# Substitutions in a helical minibinder against a thioesterase-like protein

This site asks a binder to handle two kinds of chemistry at once. Valine, leucine and phenylalanine side chains offer a nonpolar surface, while the arginines among them need water or polar partners. The target is a fluoroacetyl-CoA-specific thioesterase-like domain-containing protein from Candidatus Thermoplasmatota, and the binder is a helical protein of 63 residues.

Target sequence: MLEPGLECEDEFLVTEKHAVDFMGGPGVLSTPSMISMMEEVAWACVEDKLPEGQTTVGVYVCVEHRKPALVGSTVRVKARLTEVQGRLLTFHVEVRLGEDIVGVGEHRRFVIDKDRFLASLR

Starting binder: SQEERFIQAFAAVAYYYYLLEMAEEGNYELTEQDRRNYESAMKTLMEMGYSEEEIMEMVKENL

Predicted starting complex, target first:
Amino acid sequence: MLEPGLECEDEFLVTEKHAVDFMGGPGVLSTPSMISMMEEVAWACVEDKLPEGQTTVGVYVCVEHRKPALVGSTVRVKARLTEVQGRLLTFHVEVRLGEDIVGVGEHRRFVIDKDRFLASLR
Amino acid sequence: SQEERFIQAFAAVAYYYYLLEMAEEGNYELTEQDRRNYESAMKTLMEMGYSEEEIMEMVKENL
């Protein structure tokens, strides 16, 4: 059963594909890629705990991107499930580089039946 | 991909109606951001060729 307090963490090497490059220097982790990493950890945290046929879709992100993380750095991404309201899952998400908080905020995922959703795709 | 775009938009619309039900029960307070996200998701589905009526039927079947 999914219960508040579940916490998962993973590490990501920041690569050029994760980066933006403004003034010709080494790239830094982009906000969209940081959010993608947060989503990936939250998704993975619950995916294997759902009934077969169910998955989650990200429906809300509200985060601060506080500090840069250079290409070549390894960041730690943590997702903690803070609330379960039926099909709505709320996470606290953060990205750290060492002891520095690179980004932090709230992410929500909605539980769906994937096959039923795709049956409507034309 | 087209599948990912569809699932994301459809889930966002279904999510908004789920929030409406929670709000009716007093368990959630709708925000302006919730409404804006819904409008964006509806626009995406309409760009993909769905009418508002078709979208509402799909949501009803999946809530």
């Amino acid at each position: 059963m999914l219960e508040p307090g579940l916490e998962c963490e993973d590490e990501f090497l920041v690569t050029e594909k994760h980066a933006v490059d403004f003034m010709g220097g080494p790239g830094v982790l982009s906000t969209p890629s940081m959010i993608s990493m947060m989503e990936e950890v939250a998704w993975a945290c619950v995916e294997d705990k759902l009934p077969e046929g169910q998955t989650t879709v990200g429906v809300y992100v509200c985060v601060e991107h506080r500090k840069p993380a250079l290409v070549g750095s390894t960041v730690r991404v943590k997702a903690r499930l803070t609330e379960v309201q039926g099909r709505l899952l709320t996470f606290h998400v953060e990205v750290r580089l060492g002891e520095d908080i690179v980004g932090v905020g709230e992410h929500r995922r909605f539980v769906i039946d994937k096959d039923r959703f795709l049956a409507s795709l034309r | 991909s087209q599948e990912e775009r569809f699932i994301q938009a459809f889930a966002a619309v279904a999510y908004y109606y789920y929030l409406l039900e929670m709000a009716e029960e007093g368990n959630y307070e709708l925000t302006e951001q919730d409404r804006r996200n819904y409008e964006s998701a509806m626009k995406t589905l309409m760009e993909m060729g769905y009418s508002e009526e078709e979208i509402m039927e799909m949501v009803k079947e999946n809530l």

All structures and outcomes here are computed, so experiments could tell a different story. Each candidate is made from the running best and compared with it.

## Candidate 1

Glu3Lys/Glu39Arg/Leu63Gln is superior to the starting design by the score, and all three substitutions carry forward. In the binder's first helix, Lys3 lies against target Leu118 and Leu121, as the glutamate does. Position 39, in the second helix, has no lasting target contact, and terminal position 63 only grazes the surface. Elsewhere, binder Ala11 gains packing against target Phe117, and binder Asn62 against Arg116. No single substitution can take the credit.

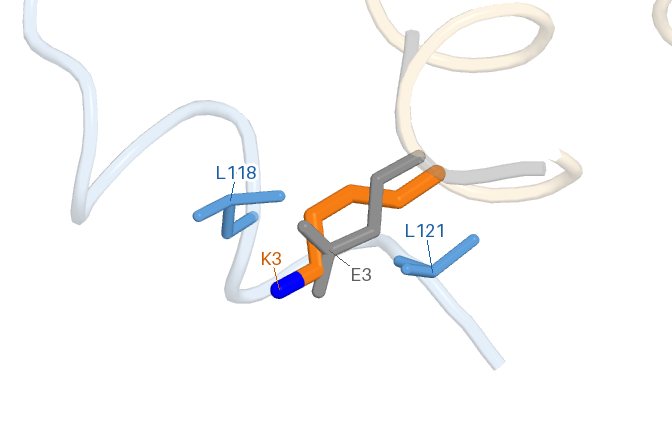
Glu3Lys beside target Leu118 and Leu121, with the old side chain gray, the new one orange and target residues blue. Here and below, any dashes link polar atoms that lie close in one sampled model; the text follows the consensus of the predictions, so the two can differ.

## Candidate 2

Phe6Trp is expected to give a much weaker binder and is dropped. Phe6, in the first helix, rests on target Ser120 and Leu121; the larger indole keeps Leu121 but exchanges Ser120 for Phe117. That modest exchange does not explain so large a decline.

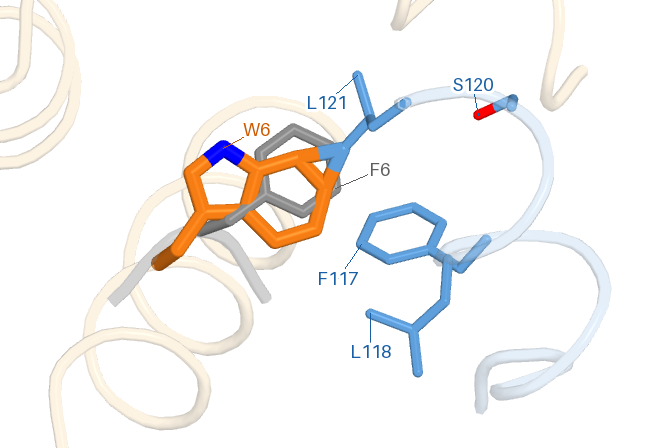
Phe6Trp with target Phe117, Leu118, Ser120 and Leu121.

## Candidate 3

Phe6Ile/Tyr18Val is far inferior by the score. Binder Tyr18, further along the first helix, hydrogen bonds to the backbone of target Gln85 and Arg87 and packs against Arg87 and Phe110. Valine has no hydroxyl and offers only nonpolar contact with Leu88 and Phe110. Ile6 trades target Ser120 for Phe117, while binder Lys3 and Ile7 lose Leu118. Either substitution could be responsible.

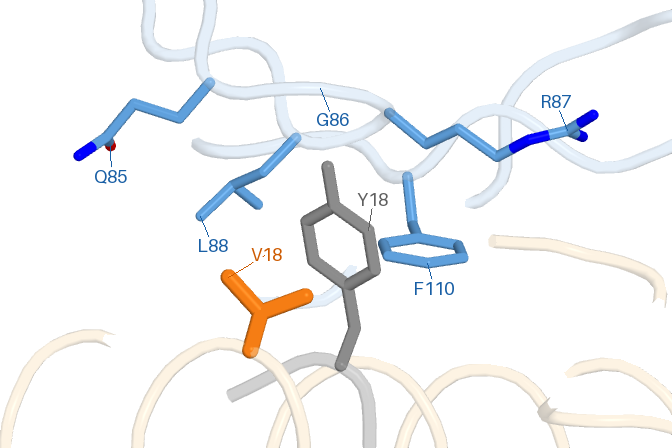
Tyr18Val with target Gln85, Arg87, Leu88 and Phe110.

## Candidate 4

With Gln8Thr/Asn62Phe, the design is expected to be a much weaker binder, and it cannot be placed reliably on the target. In the running best, Gln8 merely brushes target Val57, whereas Asn62, in the third helix, bonds through its backbone to Arg87 and lies against Arg116 and Phe117. A bulky ring may fit poorly there, though no dependable structure confirms this.

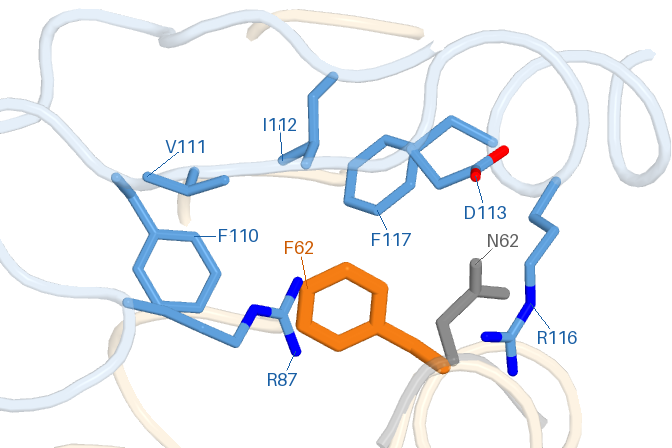
Asn62Phe laid onto the earlier design's pose, near target Arg87, Arg116 and Phe117.

## Candidate 5

Ala11Ser/Leu19Lys/Tyr50Lys is far inferior by the score and yields no trustworthy bound arrangement. Serine brings a hydroxyl to where binder Ala11 meets nonpolar target Val57 and Phe117. Lysine replaces the binder's loop residue Tyr50, which bonds to the backbone of target Ser120 and Arg122, and its charge might repel that arginine. Binder Leu19 has only marginal contact with Leu88 to lose, but the three effects cannot be separated.

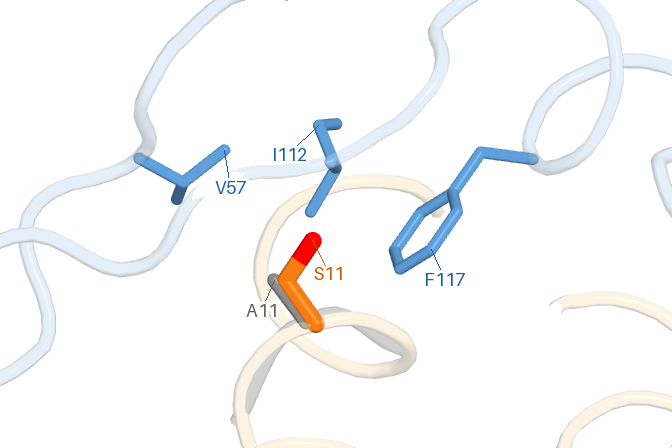
Ala11Ser laid onto the earlier design's pose, near target Val57, Ile112 and Phe117.

## Candidate 6

Tyr18Phe is expected to make a weaker binder, so tyrosine stays. The phenyl ring still finds packing partners in target Gln85, Leu88 and Phe110, but it loses the hydrogen bonds to the Gln85 and Arg87 backbone and the packing against Arg87. Since only the hydroxyl is removed, its bonds probably contribute something that the ring alone cannot.

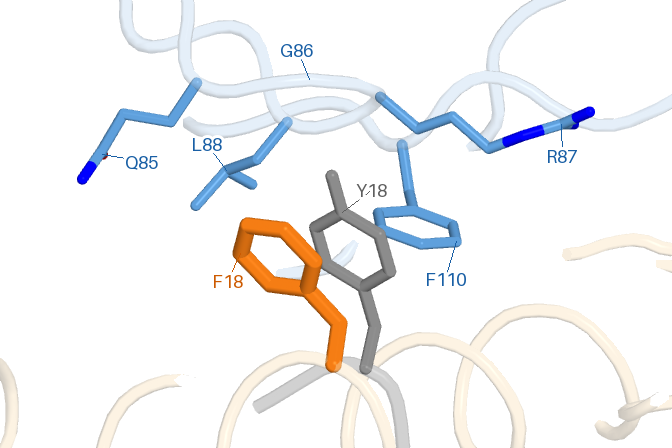
Tyr18Phe with target Gln85, Arg87, Leu88 and Phe110.

## Candidate 7

Ala14Leu is superior by the score and joins the running best. Alanine, midway along the first helix, scarcely reaches target Phe110 and Phe117; leucine packs against both, probably filling spare nonpolar space. Binder Ile7 also gains Phe117, and binder Asn62 exchanges packing against that residue for a hydrogen bond to its backbone. The gain comes even though binder Tyr15 loses contact with Phe110.

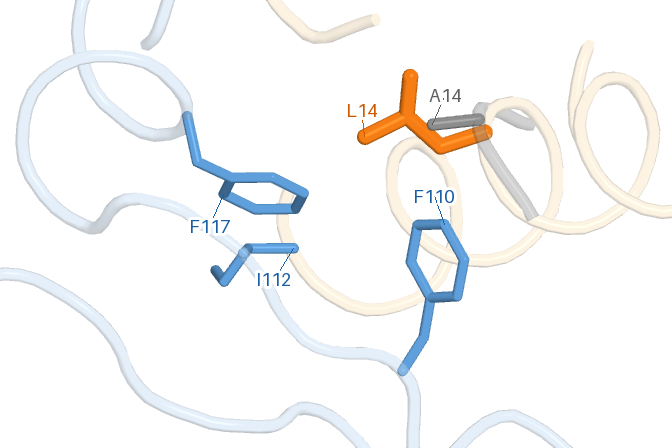
Ala14Leu with target Phe110, Ile112 and Phe117.

## Candidate 8

Leu14Tyr/Gly49Ile/Asn62Trp is expected to be a much weaker binder, with no reliable placement. Positions 14 and 62 both adjoin target Phe117, so enlarging them together may crowd it. Binder Gly49 bonds through its backbone to target Arg122, and branched isoleucine could restrict the shape of that loop. Both explanations remain conjecture.

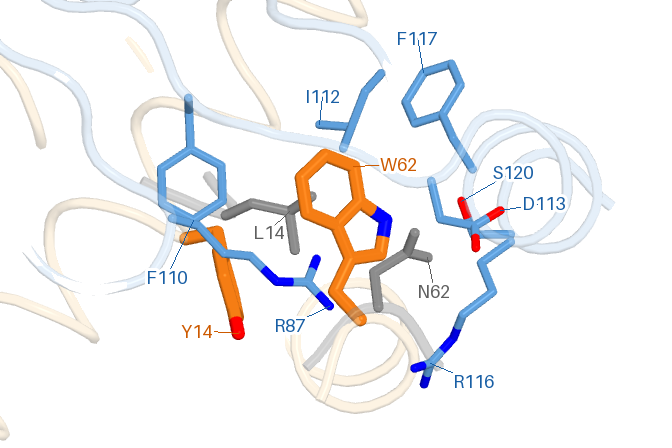
Asn62Trp and Leu14Tyr with target Arg87, Phe110, Arg116 and Phe117.

## Candidate 9

Glu61Gln leaves the score essentially unchanged and is not retained. Acid and amide alike only skim target Arg116 from the binder's third helix, which suggests that the negative charge contributes little here.

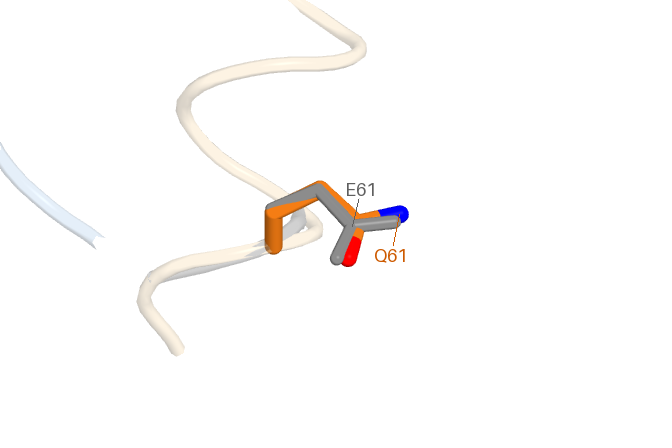
Glu61Gln, with no target residue close enough to be drawn.

## Candidate 10

The pair Glu61Gln/Gln63Phe is inferior by the score. Position 61 remains at the edge of target Arg116, and position 63 at the edge of Arg87. Because Glu61Gln alone is neutral, the phenylalanine is the likelier cause. It adds a hydrophobic ring without gaining real packing, although the contacts themselves show no reason for the decline.

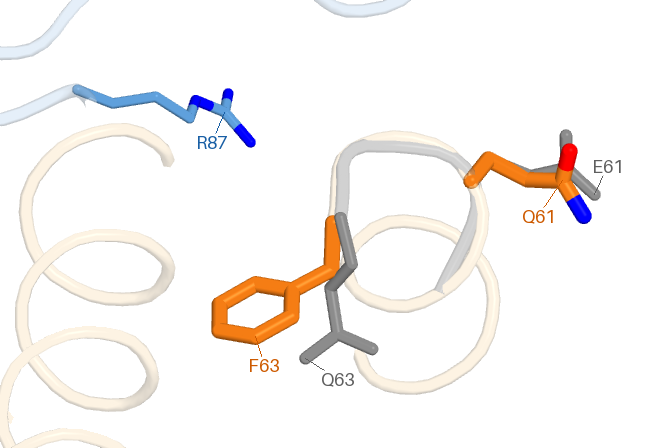
Glu61Gln and Gln63Phe with target Arg87.

## Candidate 11

Phe10Leu/Asn27Phe is expected to produce a much weaker binder, and its position on the target is uncertain. In the running best, Phe10 of the first helix lies against target Phe117, while the loop residue Asn27 hardly meets Gln85. Losing the contact between aromatic rings is a plausible cost, but the new ring in the loop may also matter.

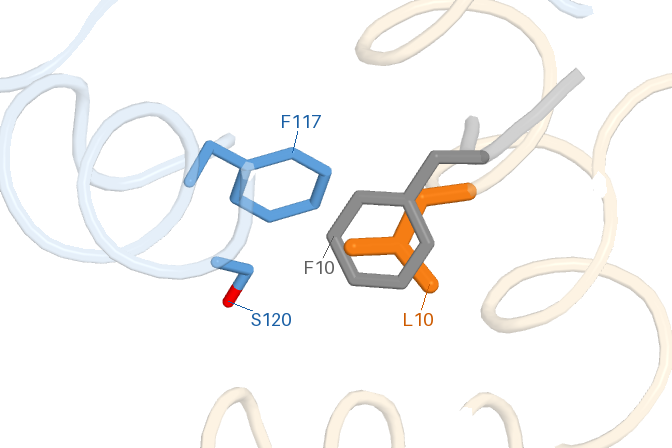
Phe10Leu with target Phe117 and Ser120.

## Candidate 12

Ile7Leu/Tyr50Asn/Glu54Asp proves far inferior by the score. Leu7 keeps target Phe117 but leaves Leu118 for Val57 and Ile112. The shorter Asn50 and Asp54 make no lasting target contact, giving up the tyrosine's bonds to the Ser120 and Arg122 backbone and the glutamate's salt bridge with Arg122. Aspartate preserves the charge, so the bridge may depend on reach or on support from Tyr50.

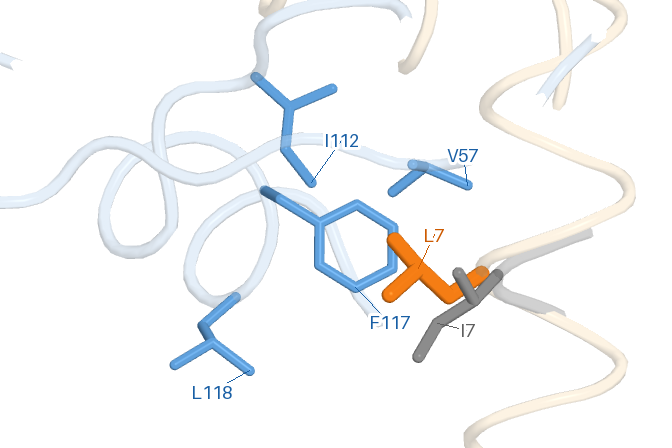
Ile7Leu with target Val57, Ile112, Phe117 and Leu118.

## Candidate 13

From Phe6Leu/Ala11Leu, a much weaker binder is expected. Leu6 retains target Leu121 but loses Ser120, and Leu11 adds Ile112 to the alanine's contacts. Other contacts appear, but binder Lys3 loses Leu121, Ile7 loses Leu118, and Tyr15 loses its hydrogen bond to target Arg108. Changes spread so widely suggest that the first helix sits differently, perhaps because of the bulk at position 11.

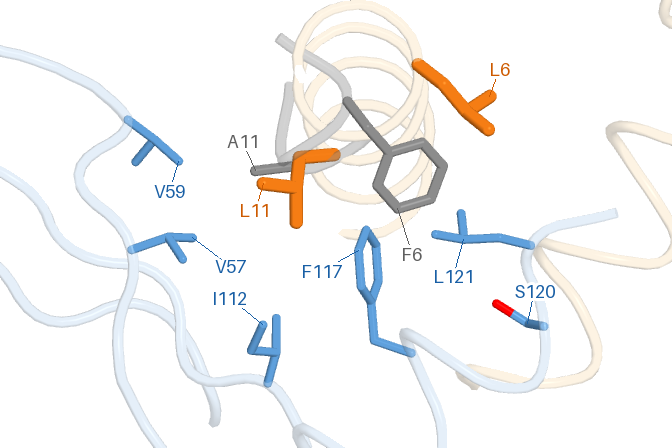
Ala11Leu and Phe6Leu with target Val57, Ile112, Phe117 and Leu121.

## Candidate 14

Phe6Met/Met22Ser/Asn27Ser is far inferior by the score. Flexible Met6 holds only target Leu121, although binder Phe10 picks up Ser120 and Leu121. Ser22 gives up the methionine's packing against target Gln85, Ser27 has no stable partner, and binder Tyr18 loses its bond to the Arg87 backbone. Thinner contact at both ends of the first helix may account for the result.

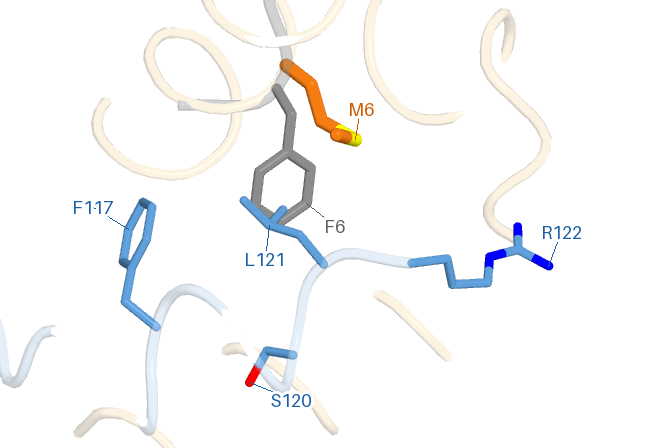
Phe6Met with target Phe117, Ser120, Leu121 and Arg122.

## Candidate 15

Gln8Thr/Asn62Tyr is expected to be a much weaker binder. Thr8 only brushes target Val57. Tyr62 bonds to the Asp113 backbone and packs against Arg116 and Phe117, but the asparagine's bonds to Arg87 and the Phe117 backbone disappear, as does binder Tyr18's packing against Arg87. The small amide may suit this polar network better, although Gln8Thr is also present in candidate 4 and cannot be excluded.

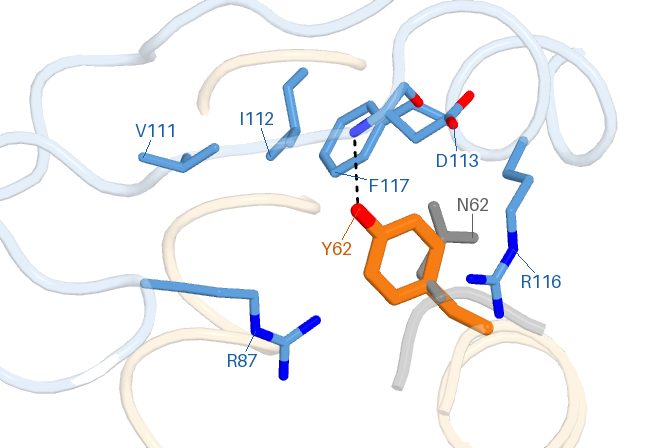
Asn62Tyr with target Arg87, Asp113, Arg116 and Phe117.

## Candidate 16

Gly49Gln/Glu61Trp is about level with the running best by the score and is not kept. Gln49 preserves the backbone hydrogen bond to target Arg122, so that bond does not require glycine. Trp61 packs against target Arg116 and bonds to it through the binder's backbone, yet the pair brings no net benefit.

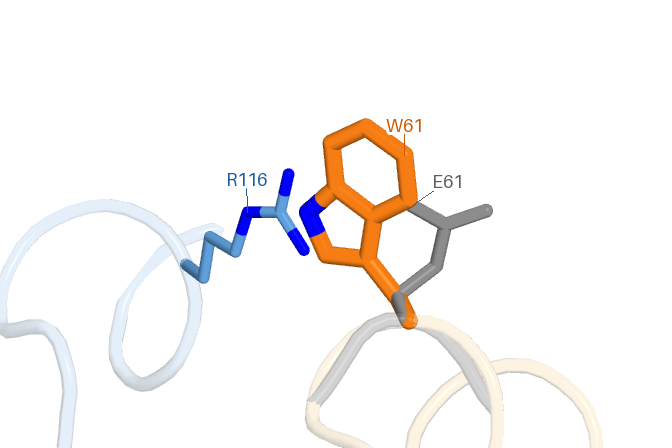
Glu61Trp with target Arg116.

## Candidate 17

Phe6Trp/Phe10Ser/Glu54Val comes out far inferior by the score. Trp6 covers target Phe117, Ser120 and Leu121, and Ser10 still touches Phe117 with a much smaller side chain. Val54 cannot form the salt bridge to target Arg122; binder Gly49 also loses its bond to that arginine, and Tyr50 its bond to Ser120. The missing ring and the disrupted polar contacts are both plausible costs.

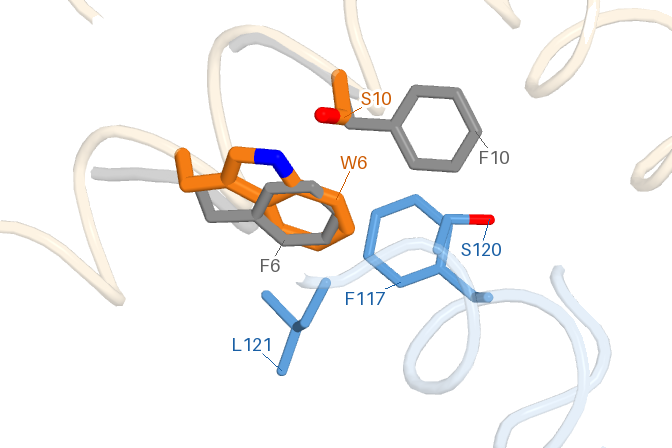
Phe6Trp and Phe10Ser with target Phe117, Ser120 and Leu121.

## Candidate 18

Leu14Glu is expected to give a much weaker binder. Glutamate forms a salt bridge with target Arg87 and still meets Phe117, but loses Phe110. Binder Asn62 loses its bonds to Arg87 and the Phe117 backbone, and binder Ile7 leaves Phe117. The new ion pair apparently cannot repay these losses and the cost of stripping water from a carboxylate beside aromatic rings.

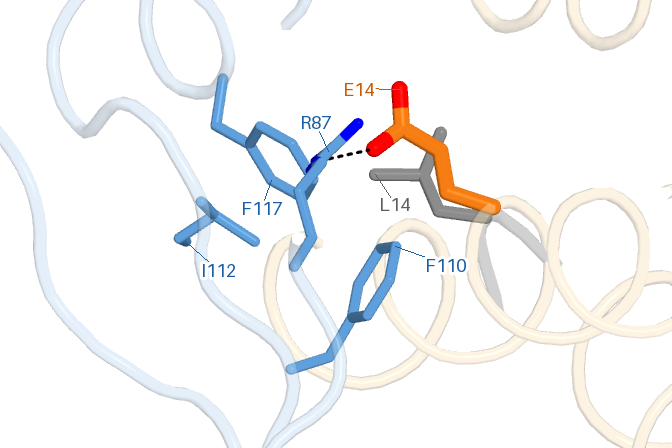
Leu14Glu with target Arg87, Phe110, Ile112 and Phe117.

## Candidate 19

Phe6Trp/Glu61His is superior by the score and becomes the running best. Trp6 keeps target Ser120 and Leu121 while adding Phe117 and Leu118, a broader footprint than it has in candidate 2. His61 packs against target Arg116 and bonds to it through the binder's backbone. Tryptophan's value seems to depend on its surroundings: Leu14 and His61 are both absent from candidate 2, and either could make the difference.

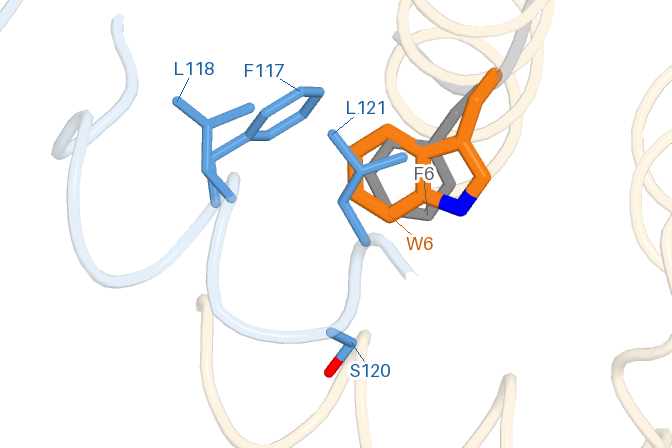
Phe6Trp with target Phe117, Leu118, Ser120 and Leu121.

## The resulting design

Candidate 19 is the overall best and is far superior to the start by the score. It carries Glu3Lys/Phe6Trp/Ala14Leu/Glu39Arg/Glu61His/Leu63Gln, and its interface is predicted with confidence.

Final binder: SQKERWIQAFAAVLYYYYLLEMAEEGNYELTEQDRRNYRSAMKTLMEMGYSEEEIMEMVKHNQ

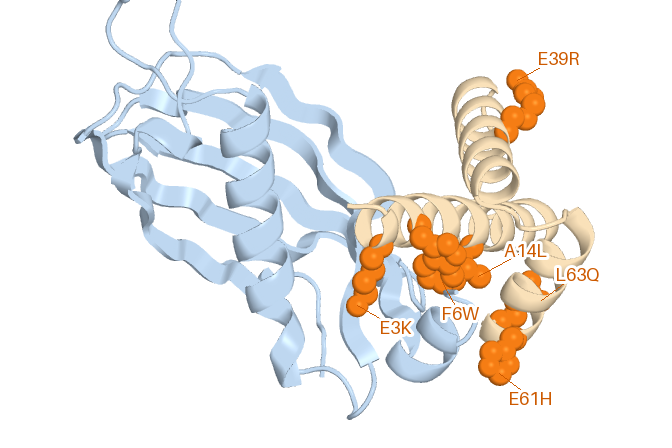
The whole final complex, with the target pale blue, the binder pale orange and side chains that differ from the start as orange spheres.

## What this target wants from a binder

The predictions favor a nonpolar helical face gathered around target Phe117, made of binder Trp6, Ile7, Phe10, Ala11 and Leu14. The cleanest evidence is at position 14, where leucine outperforms both alanine and glutamate. Position 6 appears to suit an aromatic ring, with tryptophan favored only in the company of Leu14 and His61.

Around this core, the predictions favor polar groups that reach the target's arginines and backbone. Binder Tyr18 supplies a hydroxyl to the Gln85 and Arg87 backbone, Tyr15 bonds to Arg108, Tyr50 and Glu54 hold Arg122, and Asn62 links Arg87, Arg116 and Phe117. Of these, only Tyr18 is tested alone. Position 61 tolerates varied side chains.

The predictions argue most directly against a negative charge at position 14 and against removing the hydroxyl at 18. More tentatively, because the substitutions come in groups, they disfavor aromatic bulk at 62 or 63, replacing Ala11, and shortening the side chains at 10, 50 or 54.